The target is the crAss001_48 related protein from Enterobacteriaceae.

Target sequence: MPPHQVRVIEELWQLRDRLENLNTFINGNGVIFASLEEGEKMLLRLQATHMADYADVLESRIAAFSLSTVSAGIKQ

Starting nanobody, numbered sequentially along the chain: QLQLQESGPGLVKPSETLSLTCTVSGGSISSGGSYWGWIRQPPGKGLEWIGDIYNLVRTDYNPSLENRVTISVDTSKNQFSLKLSSVTAADTAVYYCARLIRLKRGTVLVLVRGQGTLVTVSS

In silico complex, binder last:
Amino acid sequence: MPPHQVRVIEELWQLRDRLENLNTFINGNGVIFASLEEGEKMLLRLQATHMADYADVLESRIAAFSLSTVSAGIKQ
Amino acid sequence: QLQLQESGPGLVKPSETLSLTCTVSGGSISSGGSYWGWIRQPPGKGLEWIGDIYNLVRTDYNPSLENRVTISVDTSKNQFSLKLSSVTAADTAVYYCARLIRLKRGTVLVLVRGQGTLVTVSS
């Protein structure tokens, strides 16, 4: 696989990890997030939205890599 | 360069356990962010995902096989393994170990795979 395609895949992995952590912080009912000012909460939610949109773009790029597809049902 | 090689018996009797090992070279299975798993291709059919392990700790299996499948890892040997119990002729296929990535809606893509090994289930 070309090196630039590997970098796109690794970037998606890193982005998903960071997005999962951010979503856990925002939605986890933790006291730290609850204590933030509303403007900061809004920016964190907006950040999560942009990260999700970026992940969607990276997935679309990877889908175009002509890789072999394997499908066996829904996996988490 | 990352390379994967399957090893194990090519012939398995019905009702017994199919056991395969994947040896990874040119990279570490301990590298984060990776799905390491098994796929198979029955004669004249498409590729079927069997299962994988994420970050050495989280296993996921094809629902149609999940009560017969175990995937395990040996980091000291840079290997991961498949056990498929209670095999029948329907389990005859070419088996590949692979590095995988997941997309939305259950799509699984193959990043790197071995050359494959034919496993025949026969008396």

Every structure and every effect on binding described here is a computer prediction, and none has been measured.

We begin with V110H+L111W, in the nanobody's CDR3. The starting design has no reliable placement on the target, so we cannot say what either old residue touches. Predicted affinity falls. The variant, with two aliphatic side chains exchanged for bulkier rings, has no reliable placement either, so there are no contacts to explain the loss. The starting sequence remains our working design.

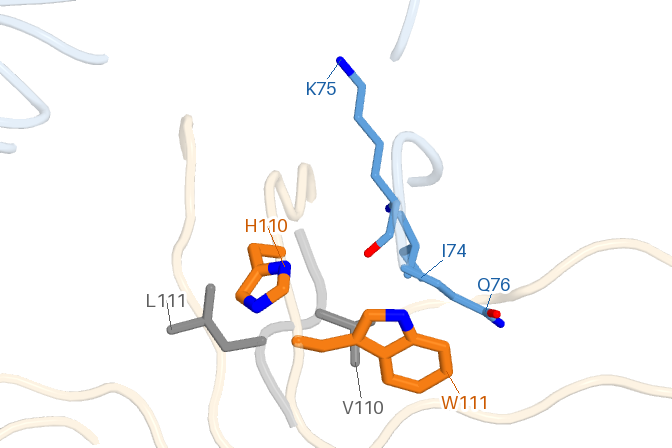
V110H+L111W near target I74, K75 and Q76, with the old binder laid onto the new pose, old side chains in gray, new ones in orange and target residues in blue. Each close-up shows one of several predicted models, with close polar atoms joined by dashes; the text goes by what most predictions agree on, which may be fewer bonds.

The next step is R58Y, in CDR2, where the arginine has no partner we can trust. Predicted affinity stays about the same. Trading a positive charge for an aromatic ring leaves the binding mode unresolved, and we keep the arginine.

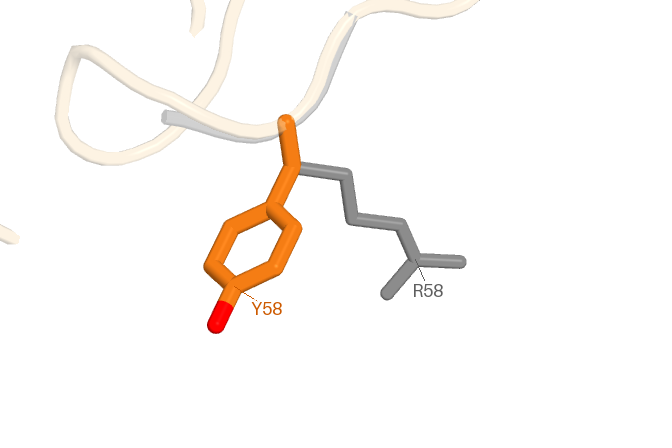
R58Y, with the old binder laid onto the new pose and no target residue close enough to be drawn.

Back in CDR3 we have V108F, again with no dependable contacts for the old residue. Here predicted affinity falls. The larger side chain brings no settled pose, so the cause stays open and the change is dropped.

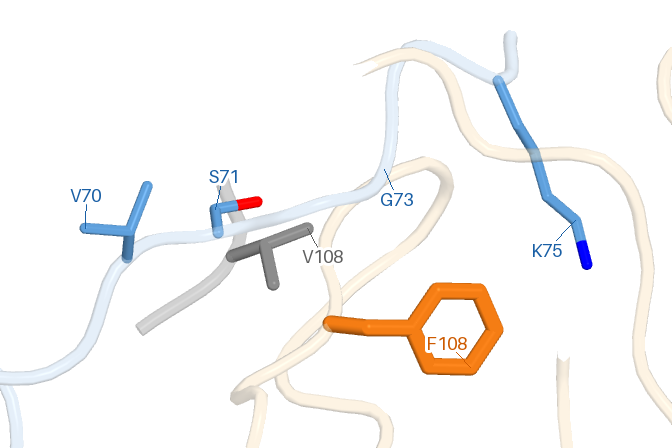
V108F, shown with target V70, S71, G73 and K75.

Now take G33P+R102E, which stiffens CDR1 and reverses a charge in CDR3. Neither old residue can be assigned a partner on the target. The pair leaves predicted affinity essentially level. The complex is still uncertain, and we carry neither change forward.

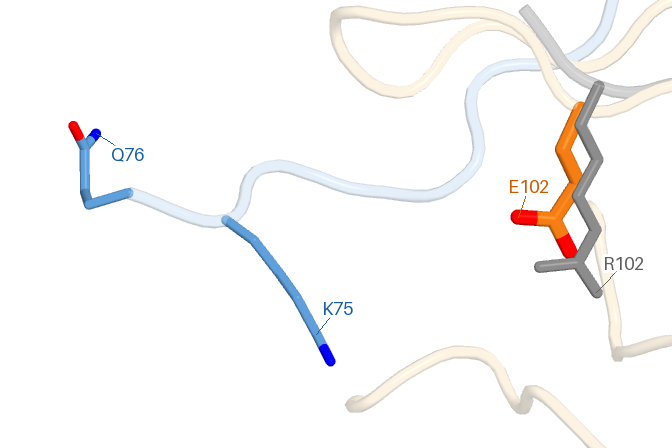
R102E, shown with target K75 and Q76.

S34G removes a small polar side chain from CDR1, one whose contacts are likewise unknown. Predicted affinity rises, and this becomes the working design. For the first time the nanobody takes a credible position, with its G34 just brushing target W13. So light a contact hardly explains the gain; more likely, glycine makes room or lets the loop bend in a way that serine resists.

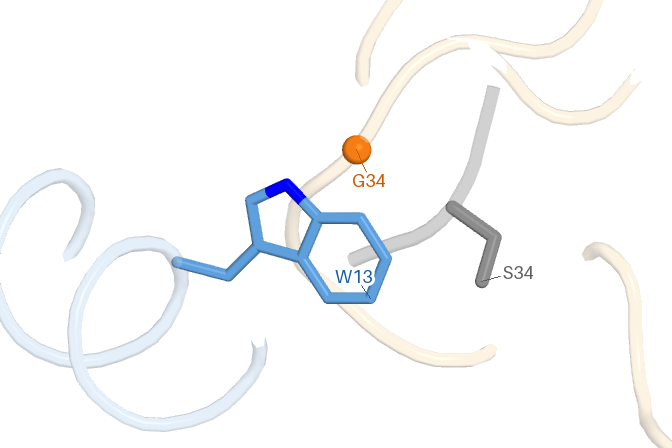
S34G beside target W13.

From there we try R99Y, at the base of CDR3, where the arginine lies against target W13. The result is a fall in predicted affinity, and the pose becomes uncertain again. Arginine's long chain and flat, charged tip can sit well on a tryptophan ring, and the stiffer tyrosine may be unable to copy that fit. The binder keeps R99.

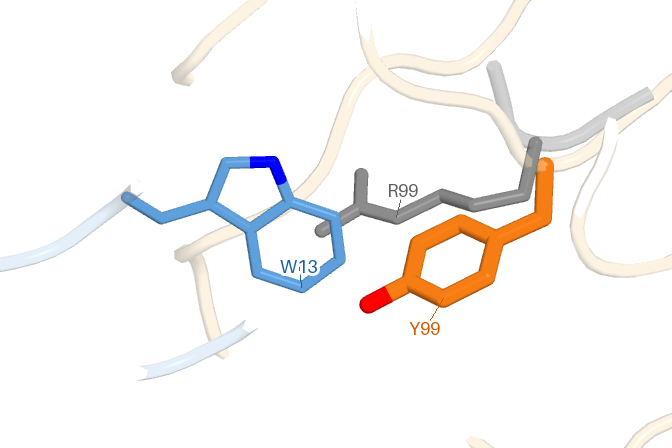
R99Y beside target W13.

L100T+R105G alters two CDR3 residues at the edge of contact: the leucine grazes target W13, and the arginine grazes target Q76. With both changed, predicted affinity falls. No dependable pose survives. These residues may help shape the loop despite touching so little, but we cannot tell which change does the harm, and both are discarded.

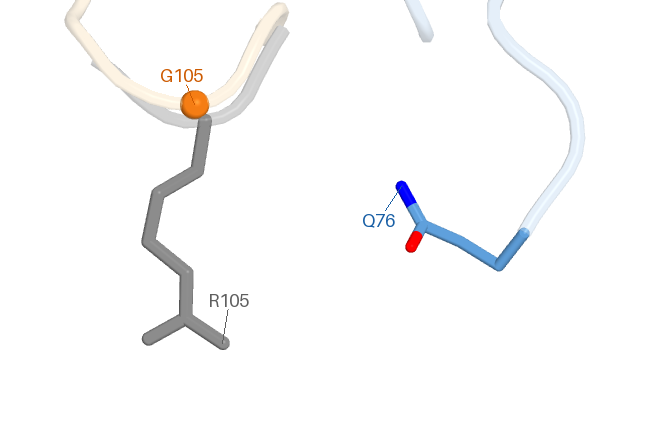
R105G beside target Q76.

Next comes Y35N in CDR1, where the tyrosine makes no consistent contact with the target. Predicted affinity rises, so the asparagine joins the working design. It only skims target W13, but the interface rearranges elsewhere. Framework residues L47 and W49 give up their backbone hydrogen bonds to target S71, while in CDR3, G106 gains a backbone hydrogen bond with target A72 and L109 settles against target I62. Removing the bulky ring plausibly lets CDR3 seat itself better.

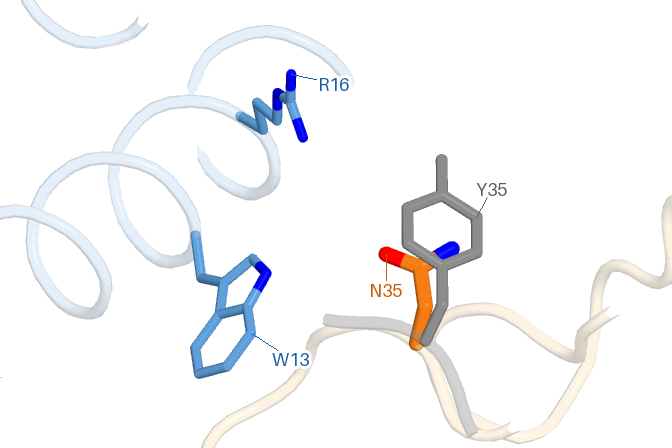
Y35N, shown with target W13 and R16.

Consider R58Y+K104H. In the working design, R58 forms a salt bridge with target E20, while K104 forms one with target D56 and hydrogen bonds through its backbone to target E59. Predicted affinity falls, and we set the pair aside. The histidine keeps that backbone bond, rests on target E59 and hydrogen bonds to both D56 and E59, but the tyrosine finds no steady partner. Losing positive charge opposite these acidic residues is the likely cost. Notice that R58Y was neutral earlier, when there was no defined salt bridge to lose, though here we cannot separate its share.

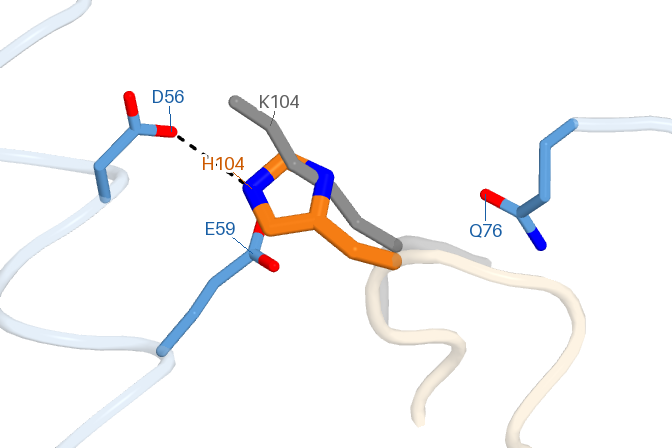
K104H, shown with target D56, E59 and Q76.

G34S+Y54F restores the CDR1 serine and takes a hydroxyl off CDR2. Beforehand, the glycine lightly touches target W13, and the tyrosine skims target W13, R16, D17 and E20. This step sees predicted affinity fall. The pose shifts: the phenylalanine leans on target R16 and D17, binder N35 hydrogen bonds to target W13, binder V108 reaches target I74, and binder L103 moves from target A63 to I62. Meanwhile target A72 loses its packing with binder W49 and its backbone bond with binder G106. The new contacts apparently do not repay those losses. Either change could be responsible, and neither is kept.

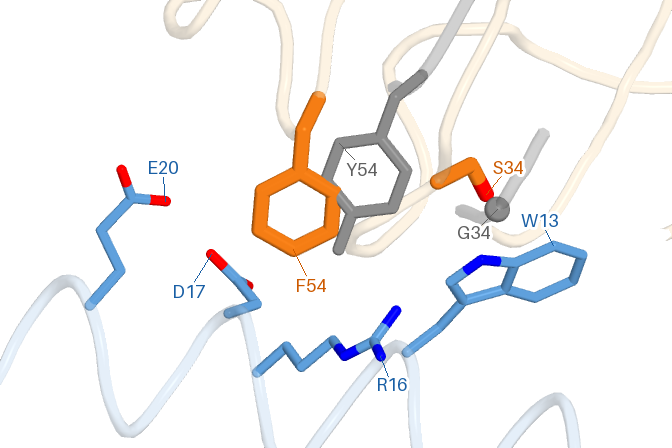
G34S+Y54F, shown with target W13, R16, D17 and E20.

L100R+L111D puts charges in place of two CDR3 leucines. L100 is at the fringe of target W13, while L111 nestles against target M1, I9 and W13. Predicted affinity falls sharply, and the nanobody can no longer be placed with confidence. An aspartate would be costly to bury in that hydrophobic patch, which is a reasonable explanation, although the arginine may contribute too. Both leucines stay.

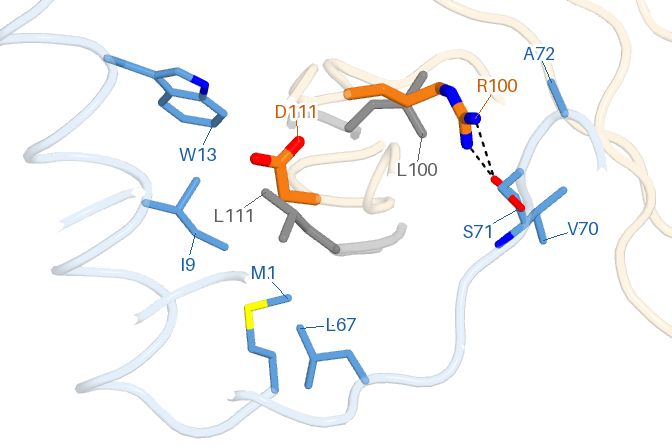
L100R+L111D, shown with target residues including M1, I9 and W13.

In R58H+V108Y, the old arginine is paired with target E20, and the old valine lies against target V70 and A72 while bonding backbone to backbone with V70. We get a fall in predicted affinity, so the working design stands. The histidine holds no steady contact, and the tyrosine keeps the backbone bond but loses the packing. Each loss could matter: histidine is shorter than arginine and mostly uncharged, and tyrosine may be too large to fit where valine does.

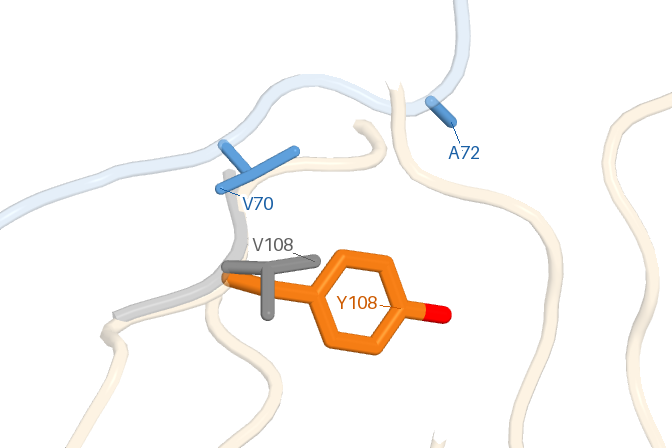
V108Y, shown with target V70 and A72.

G34W+N55L adds hydrophobic bulk to CDR1 and CDR2, where the glycine has a glancing contact with target W13 and the asparagine with target D17. The fall in predicted affinity is large, and we reject the pair. There is no trustworthy pose to inspect. Crowding at binder position 34 would fit the earlier results with serine, but a leucine beside the target's charged D17 may also be unfavorable.

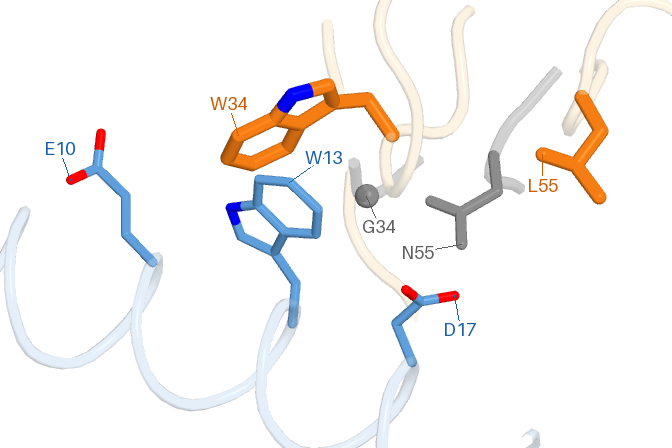
G34W+N55L, shown with target E10, W13 and D17.

Now look at G33I+V110I. The CDR1 glycine only just reaches target W13; the CDR3 valine rests on target S68 and shares a backbone hydrogen bond with it. Predicted affinity rises, and both changes enter the working design. Binder I33 now presses against target W13, and binder I110 keeps the valine's contacts while extending to target V70. In addition, binder N35 gains a hydrogen bond to target W13, and binder T107 meets target T69. Both isoleucines seem to add useful nonpolar contact, and we cannot credit one over the other.

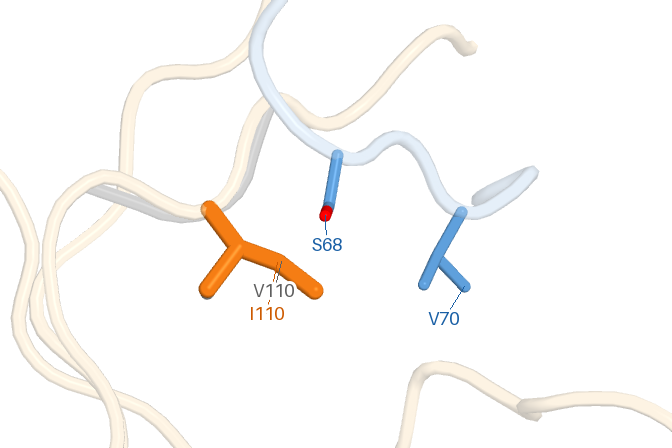
V110I, shown with target S68 and V70.

K104R+L109K makes two changes in CDR3. The old lysine has its salt bridge with target D56, along with packing and a backbone hydrogen bond to target E59. The leucine sits against target I62, L67 and T69. Together the changes make predicted affinity rise, and we adopt them. Binder R104 keeps the backbone bond and moves the salt bridge to target E59. Binder K109 lies along target A63, L67 and T69, hydrogen bonding to T69 and to the backbone of A63. Binder I101 and L103 take up contact with target I62, while binder T107 lets go of target T69. The new lysine may work by offering a nonpolar stem with a polar tip, though the arginine could share in the gain.

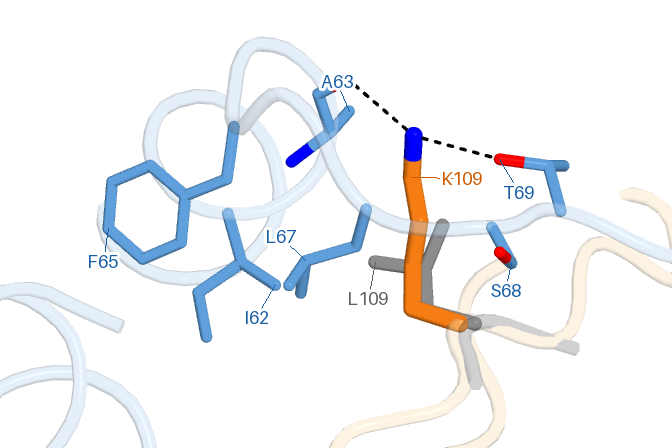
L109K, shown with target residues including I62, A63, L67 and T69.

K109S then shortens that lysine, which touches target A63, L67 and T69 and hydrogen bonds to A63 and T69. Predicted affinity falls. The serine touches only target L67. Binder N35 also loses its bond to target W13, and binder I101 its contact with target L12, despite new packing of binder W49 and T107 on target V70 and T69, respectively. This single change supports the idea that the lysine's reach matters, so we keep it.

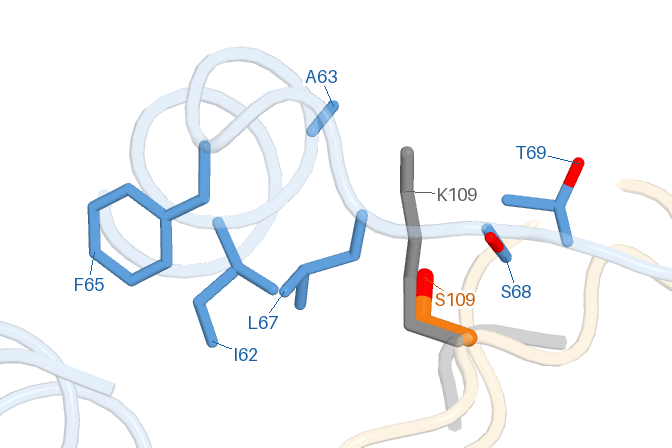
K109S, shown with target residues including A63, L67 and T69.

The best design overall carries G33I+S34G+Y35N+K104R+L109K+V110I. Its predicted affinity is far above that of the start, and its interface is modelled with confidence.

Final sequence: QLQLQESGPGLVKPSETLSLTCTVSGGSISSGIGNWGWIRQPPGKGLEWIGDIYNLVRTDYNPSLENRVTISVDTSKNQFSLKLSSVTAADTAVYYCARLIRLRRGTVKILVRGQGTLVTVSS

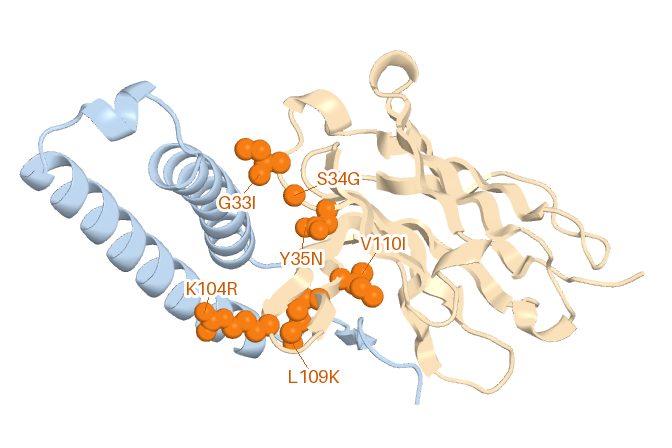
The whole final complex, with the target in pale blue, the binder in pale orange and side chains that differ from the start as orange spheres.

So what does this target want from a binder? The predictions favor a CDR3 that runs alongside the target's strand, with binder G106, V108 and I110 bonding backbone to backbone with target A72, V70 and S68. Branched aliphatic side chains suit binder positions 108 and 110, and framework L47 and W49 add packing on target V70 and A72. At binder position 109, a long side chain with a hydrogen bonding tip is preferred to a short polar one.

On the target's helices, the predictions favor surrounding W13 with binder I33, R99, I101 and L111, plus a hydrogen bond from N35, with glycine at position 34. Hydrophobic residues fit at binder position 111, against target M1 and I9, and at 101 and 103, against target I62. Long, positively charged side chains are favored at binder positions 58 and 104, facing target E20 and E59.

The predictions argue against tyrosine at binder positions 35 and 99, aromatic rings at 108, and a side chain at 34. They also discourage charging the leucine positions 100 and 111 or giving up the salt bridges, though those warnings rest on changes made in pairs.